# Designing a minibinder against a LIM zinc-binding domain-containing protein

The target is a LIM zinc-binding domain-containing protein from Prolixibacteraceae.

Target sequence: MNSMDKDWRLQGQEKYLFGKKLIHKNYFDRTNQSDHDHCEFCNEKFSDSDIGCLLAGFATIDNYHWICEKCFDDFKSEFEWAIE

Starting binder: QVLEALDDPEVLKEFKKHAIKMAESMRDASSELRNFLLKAIEKAKNAAQVVAIKKAFVKKFGKKHPKQTERITRFVNNFLARLKERAIERALQQ

Predicted structure:
């Protein structure tokens, strides 16, 4: 666990997010039927119906995993993401 | 049984420090998830009780909150992996 002492946001996400292709997009443009999502790192909420939620970020191709812009910037050097 | 042999107070302390921050990040309208986790995490005294937190969370919230359930599951799985790593480290230092 490379980060437990350094950053509570890192909990094994490399196992399923390392090297993934991400799309920077508005949450409204998601193609799944998800009602809301949370940043895979900081847990901040994405929603296009609730006030005060994130409206854009980075998503995996299937829209299942979402990453806020701050966590993207903070962790991109460790995860080798490919932006579409 | 096997889990008791892996118990490590330092690993539990590290887990609690980060799990409390993760629980505090959960913003549901009723604070239900956050309050459940904070109470359970603070009371946990060993690895078996940490696993029990995951099981209770899955039972109570798994249908309505599948992604938060996945997050808790990852936290607990990482805790168990850390326990195993420390047990190996102790064995190698002998």

All structures and binding outcomes here are computed predictions, not measurements.

## Around the target's Trp8, His38 and Tyr64

Trial 1 is K21R+E70D. The binder's Lys21 rests against the target's Trp8, and its Glu70 hydrogen-bonds to the target's Tyr64. What do these replacements do to affinity?

Result: They are predicted to reduce it. The variant has no reliable placement on the target. Both charges are preserved, so side-chain length or shape probably matters at one or both sites.

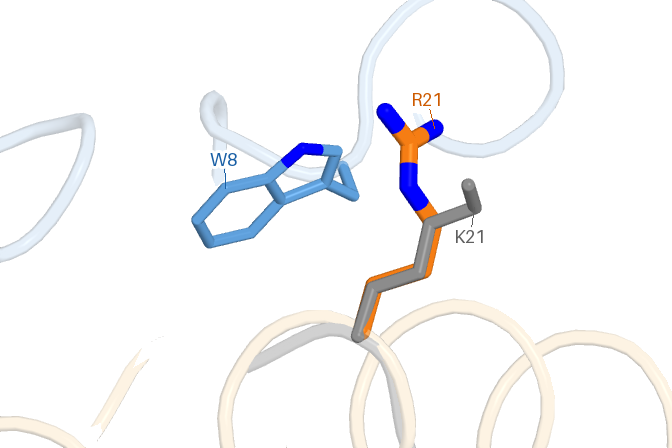
K21R overlaid on the earlier pose beside target Trp8, with the old side chain gray, the new one orange and the target blue. Only one of the repeated predictions is pictured each time, with dashes for its possible hydrogen bonds; the text counts only contacts that most of the models share.

Trial 2 is Q68F+E85R. Binder Gln68 hydrogen-bonds to target His38 and Asn43, while binder Glu85 makes no lasting contact. Does this give the target a stronger partner than the starting design?

Result: Yes, a stronger predicted partner, and both replacements are kept. Phe68 lies against target His38, and Arg85 finds no steady partner. Binder Asp28 now meets target His38 and Lys45, though some contacts elsewhere disappear. An aromatic ring may suit the histidine's flat face, but neither replacement is tested alone.

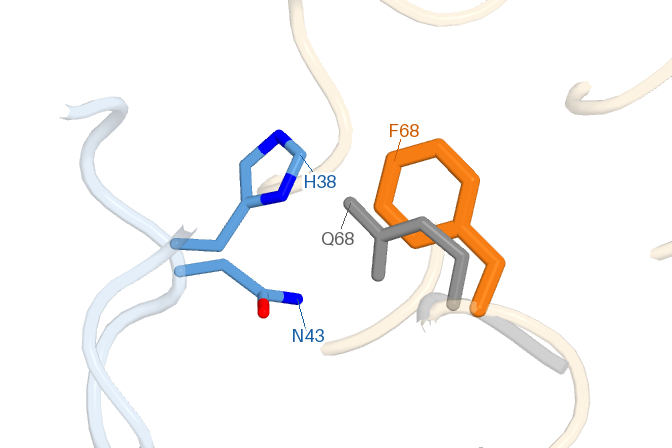
Q68F beside target His38 and Asn43.

Trial 3 is R27L+R71Q. Binder Arg27 forms a salt bridge with target Glu44. Binder Arg71 hydrogen-bonds to the target's Gln11, Asn43 and the backbone of Glu40 and Phe41. Would this variant bind more weakly than the best design so far, or more strongly?

Result: Far more weakly, by prediction. No dependable complex emerges. Leucine cannot form a salt bridge, and glutamine has less reach and fewer hydrogen-bond donors than arginine, so either could be responsible.

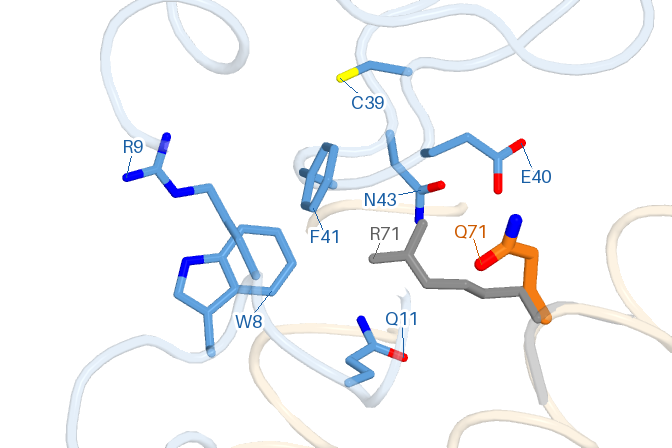
R71Q overlaid on the earlier pose, near target Gln11, Glu40, Phe41 and Asn43.

Trial 4 is K67R+R74A. Binder Lys67 forms a salt bridge with target Asp37 and lies along target Tyr64, hydrogen-bonding to its backbone. Binder Arg74 leans on target Tyr16. Could the pair boost binding?

Result: No, predicted binding falls sharply. The binder's position becomes uncertain. Arginine's broad tip may not fit where lysine does, or alanine may be too short to cover the target's Tyr16.

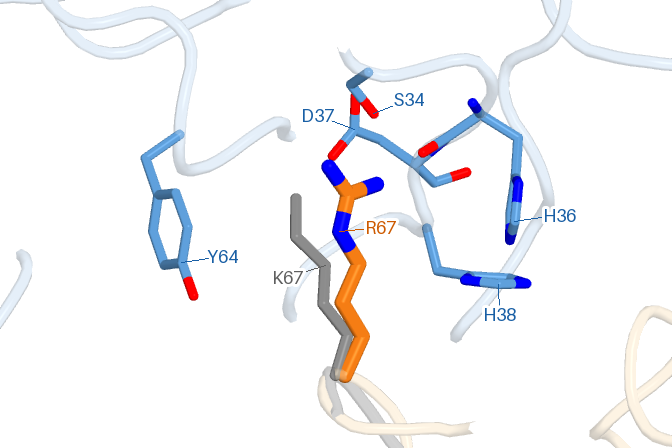
K67R overlaid on the earlier pose, near target Asp37 and Tyr64.

Trial 5 is K21D+M22E. The binder's Lys21 and Met22 both press against target Trp8. What happens to affinity?

Result: It is predicted to drop steeply. No convincing bound arrangement is found. Lysine and methionine offer long nonpolar stretches to the indole ring, and two carboxylates are probably poor substitutes.

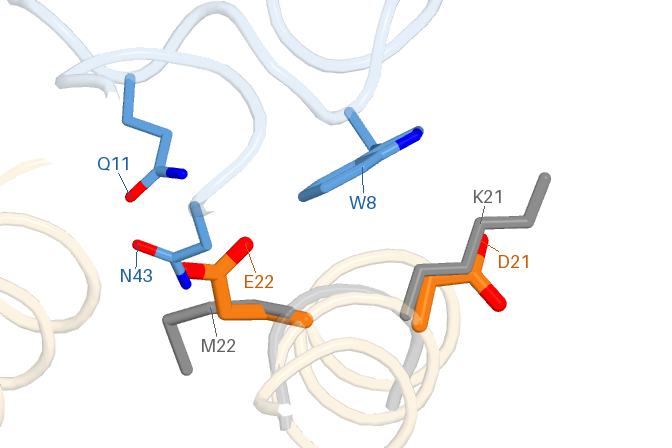
K21D+M22E overlaid on the earlier pose, near target Trp8, Gln11 and Asn43.

## Beside the target's Asn43 and away from the contact surface

Trial 6 is I72V. Binder Ile72 follows Arg71 in the fifth helix but has no persistent contact with the target. Does valine make a stronger partner than the best design so far?

Result: Yes, the prediction is stronger, and I72V is carried forward. Val72 has no steady contact either. Binder His18 and Asn78 gain hydrogen bonds to target Gln11 as binder Arg71 loses its own, and binder Arg74 bonds to target Tyr16. The smaller side chain may let the helices settle differently.

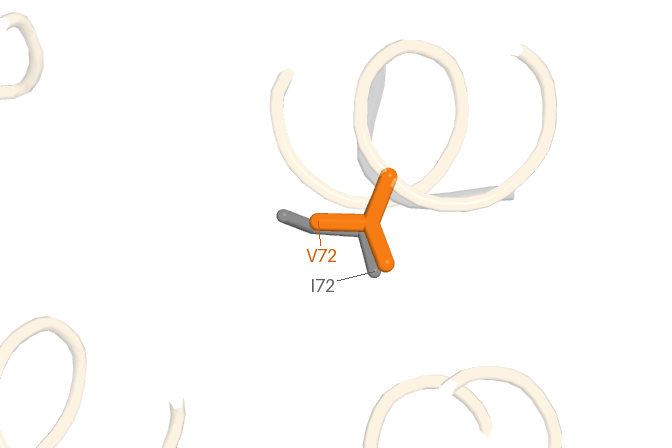
I72V, with no target residue near enough to draw.

Trial 7 is S25L+R82Q. Binder Ser25 touches target Trp8 and Asn43, hydrogen-bonding to the latter. Binder Arg82 only grazes target Asp5 and Leu10. Would binding be weaker or stronger?

Result: Much weaker, the prediction says. Leu25 still touches target Trp8 but loses Asn43, and Gln82 holds no stable contact. Losing serine's small, hydrogen-bonding side chain is a plausible cause, though R82Q may contribute.

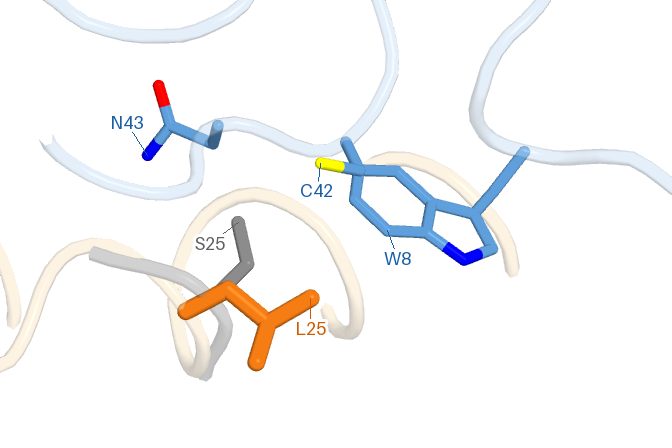
S25L beside target Trp8, Cys42 and Asn43.

Trial 8 is S25L+M26F. Binder Ser25 again starts against target Trp8 and Asn43, and its neighbor Met26 just brushes that asparagine. Could this combination strengthen binding?

Result: No, binding is expected to weaken greatly. The variant cannot be placed with confidence. Both variants containing Leu25 fare badly, which suggests, without isolating the cause, that this spot prefers something small and polar.

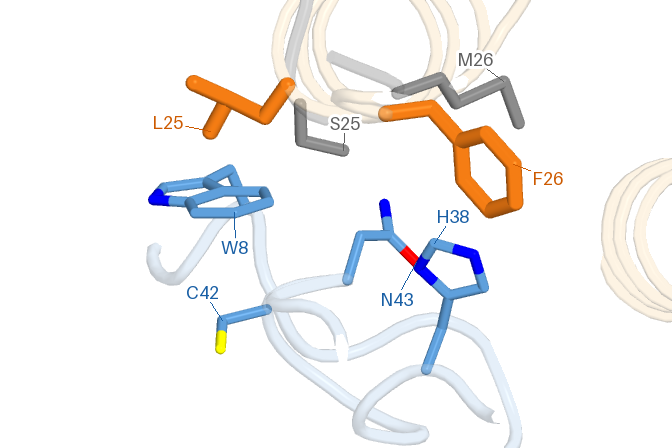
S25L+M26F near target Trp8, His38, Cys42 and Asn43.

Trial 9 is V50A. Binder Val50 sits in the fourth helix and makes no regular contact with the target. What does shortening it do to affinity?

Result: It greatly reduces predicted affinity. Ala50 also stays off the target. Binder His18 and Glu70 lose hydrogen bonds to target Gln11 and Tyr64, respectively, while binder Arg71 and Arg74 gain contacts. These shifts do not clearly explain the drop; valine may support the binder's own fold.

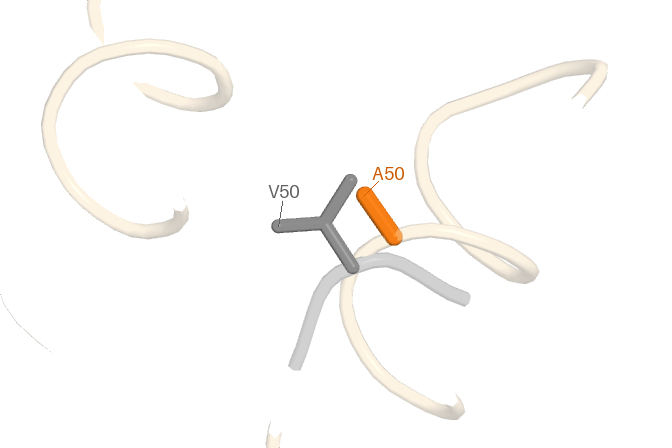
V50A, with no target residue near enough to draw.

## The target's Gln11 and the patch around Asp37 and His38

Trial 10 is H18A+K67F. Binder His18 touches target Lys6 and Trp8 and hydrogen-bonds to the target's Gln11 and Lys6 backbone. Binder Lys67 holds target Asp37 and Tyr64. Is this a stronger partner than the best design so far?

Result: No, a far weaker one in the prediction. No trustworthy binding position appears. Alanine removes most of one contacting side chain, and phenylalanine cannot supply the other's salt bridge, so both may be costly.

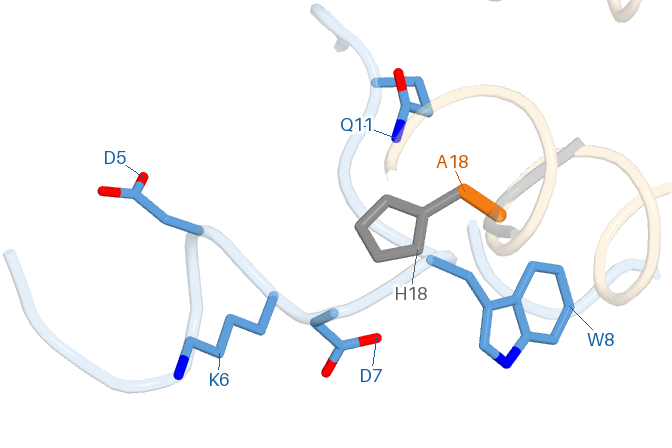
H18A overlaid on the earlier pose, near target Lys6, Trp8 and Gln11.

Trial 11 is E70K+N78S. Binder Glu70 hydrogen-bonds to target Tyr64, and binder Asn78 both touches and hydrogen-bonds to target Gln11. Would the variant bind less tightly or more?

Result: Far less tightly, as modelled. Its placement is too uncertain to read contacts from. Lysine reverses the charge and cannot accept a hydrogen bond from tyrosine, which could matter, but this trial cannot separate the two replacements.

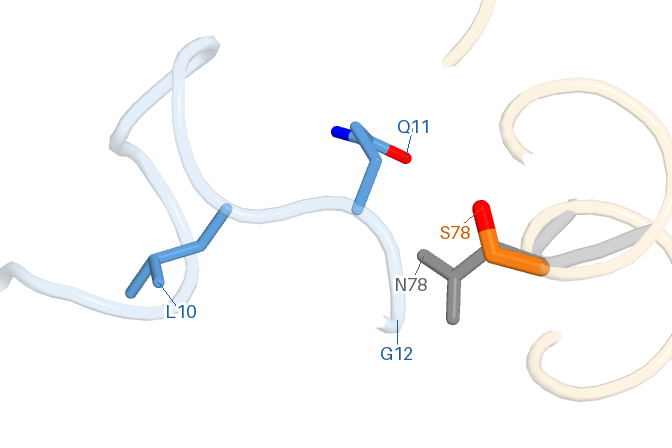
N78S overlaid on the earlier pose, near target Leu10, Gln11 and Gly12.

Trial 12 is R27K+F68W. Binder Arg27 pairs with target Glu44, and binder Phe68 rests on target His38. Could these replacements boost binding?

Result: No, predicted binding stays about level, and they are not kept. Lys27 preserves the salt bridge, while Trp68 touches target His38 and also Asn43. Each seems to do its predecessor's job, with no clear benefit from the larger ring.

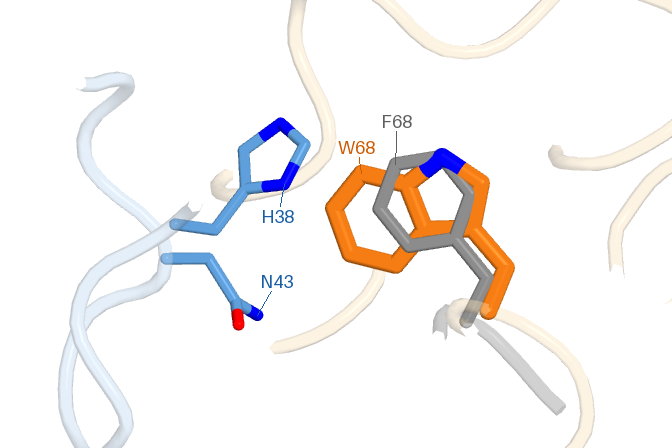
F68W beside target His38 and Asn43.

Trial 13 is F68Y+F75M. The binder's Phe68 and Phe75 lie against target His38 and Gln11, respectively. How does affinity respond?

Result: It is predicted to stay much the same, so the best design so far stands. Tyr68 keeps the His38 contact and adds a hydrogen bond, and Met75 still touches Gln11. Binder His18 and Asn78 lose hydrogen bonds to target Gln11 while binder Arg71 gains one, so gains and losses may cancel.

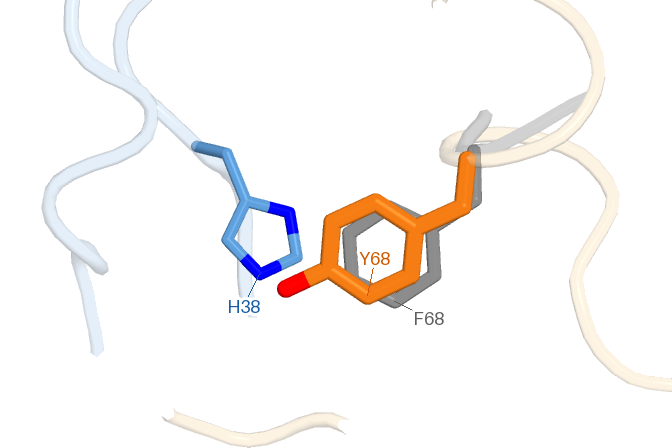
F68Y beside target His38.

Trial 14 is M26E+K67N. Binder Met26 lightly touches target Asn43, and binder Lys67 engages target Asp37 and Tyr64. Does the target gain a stronger partner?

Result: No, a much weaker predicted one. The complex is poorly defined. Asparagine lacks lysine's charge and reach. Every variant replacing Lys67 has fared badly, which points to a need for lysine, although each carries a second replacement.

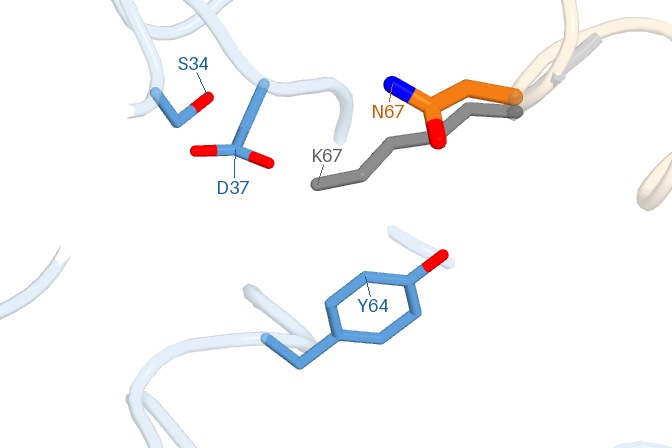
K67N overlaid on the earlier pose, near target Ser34, Asp37 and Tyr64.

Trial 15 is D28S+E70W. Binder Asp28 hydrogen-bonds to target His38 and forms a salt bridge with target Lys45. Binder Glu70 bonds to target Tyr64. Would binding weaken or strengthen?

Result: It is expected to weaken severely. No credible docking position is found. Serine gives up the salt bridge, and tryptophan may crowd the tyrosine; either could account for the loss.

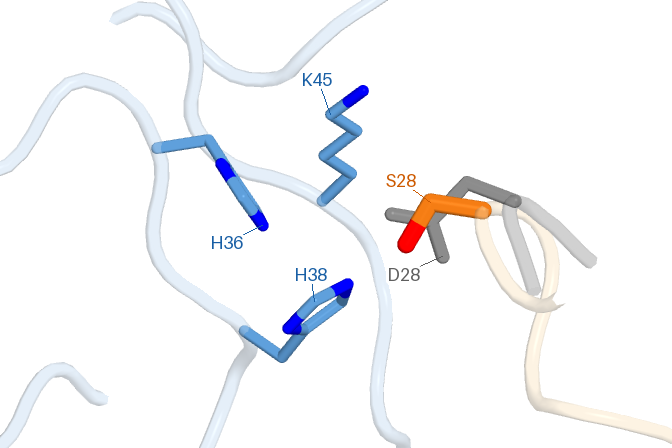
D28S overlaid on the earlier pose, near target His36, His38 and Lys45.

## Along the binder's second helix

Trial 16 is K13A+H18L. Binder Lys13 has no sustained target contact. Binder His18 lies against target Lys6 and Trp8, with hydrogen bonds to the target's Gln11 and Lys6 backbone. Could this pair improve binding?

Result: Yes, predicted binding improves, and both replacements stay. Leu18 nestles against target Lys6, Trp8 and Gln11, while Ala13 remains uninvolved. Binder Arg71 and Arg74 gain contacts with target Gln13, and binder Asp28 lets go of target His38 and Lys45. Nonpolar packing may suit this site better than histidine's hydrogen bonds, though alanine could also help by stabilizing the helix.

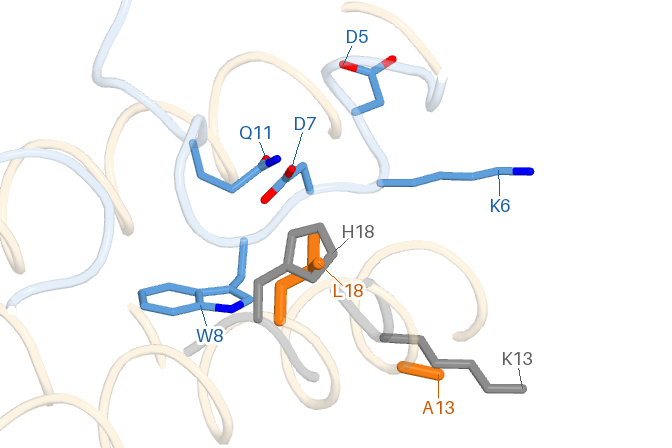
K13A+H18L, with target Lys6, Trp8 and Gln11.

Trial 17 is D28T+N78S. Binder Asp28 now lacks a steady partner, and binder Asn78 touches target Gln11 and Gly12, hydrogen-bonding to Gln11. What does the pair do to affinity?

Result: It raises predicted affinity and is carried forward. Thr28 hydrogen-bonds to the target's His38 and Asn43 backbone and sits against its Asn43 and Glu44. Ser78 still touches target Gln11 without the hydrogen bond, and binder Arg27 loses its salt bridge. Threonine's new contacts may outweigh these losses, though its effect is not isolated. Since Ser78 is tolerated here, E70K becomes the likelier cause in trial 11.

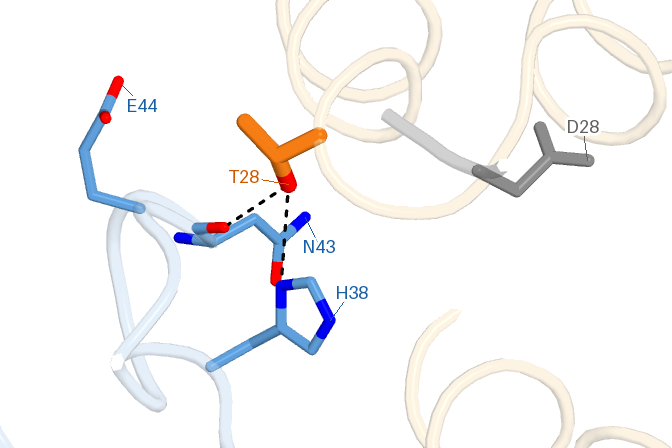
D28T beside target His38, Asn43 and Glu44, with the old binder overlaid on the new pose.

Trial 18 is E14L. Binder Glu14 rests against target Met1. Does leucine make a stronger partner than the best design so far?

Result: No, a roughly equivalent one by prediction, and it is not kept. Leu14 makes no consistent contact, suggesting that touching the tip of the target chain contributes little.

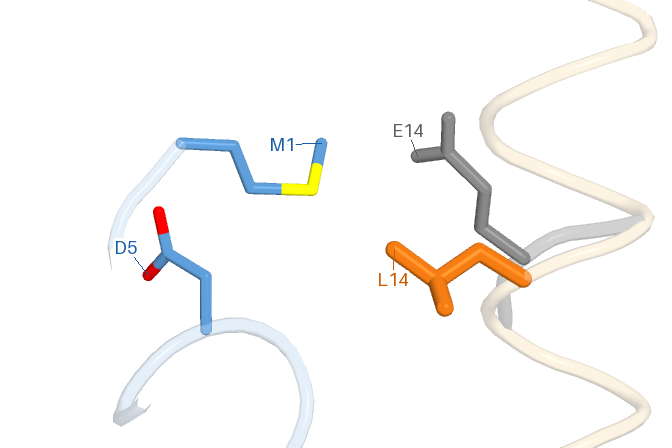
E14L near target Met1 and Asp5.

## What the target wants from a binder

The best design overall comes from trial 17. It carries K13A+H18L+D28T+Q68F+I72V+N78S+E85R and is predicted to bind far better than the start.

Final binder: QVLEALDDPEVLAEFKKLAIKMAESMRTASSELRNFLLKAIEKAKNAAQVVAIKKAFVKKFGKKHPKFTERVTRFVNSFLARLKRRAIERALQQ

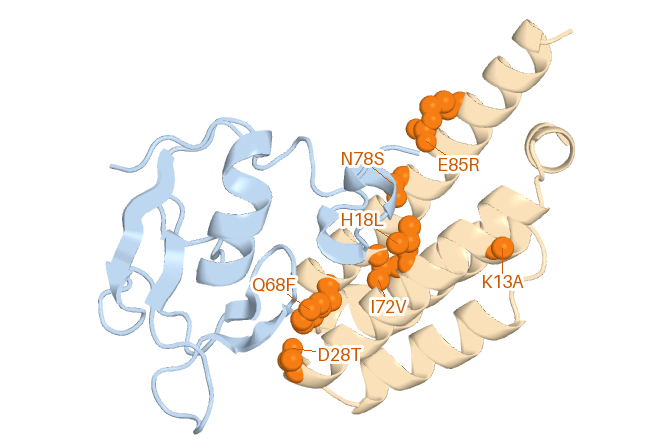
The final complex, with the target pale blue, the binder pale orange and side chains that differ from the start as orange spheres.

The predictions favor an interface carried by two binder helices. On the second helix, Leu18, Lys21 and Met22 offer nonpolar surface to target Trp8. The small hydroxyl-bearing Ser25 and Thr28 supply hydrogen bonds around target Asn43 and His38.

On the fifth helix, they favor Lys67 facing target Asp37 and Tyr64, and an aromatic ring at position 68 against target His38, where phenylalanine, tyrosine and tryptophan appear comparable. Binder Arg71 reaches the target backbone at Glu40 and Phe41, and binder Arg74 meets target Gly12, Gln13 and Tyr16. Phenylalanine or methionine at binder position 75 covers target Gln11, alongside binder Ser78 and Arg82.

The predictions argue against acidic side chains facing target Trp8, bulk at binder position 25, and replacing binder Lys67, Glu70, Arg71 or Arg74, although all of these warnings rest on paired replacements. Binder residues without steady target contacts matter too: in single replacements, the predictions prefer valine to isoleucine at position 72, and strongly prefer it to alanine at position 50.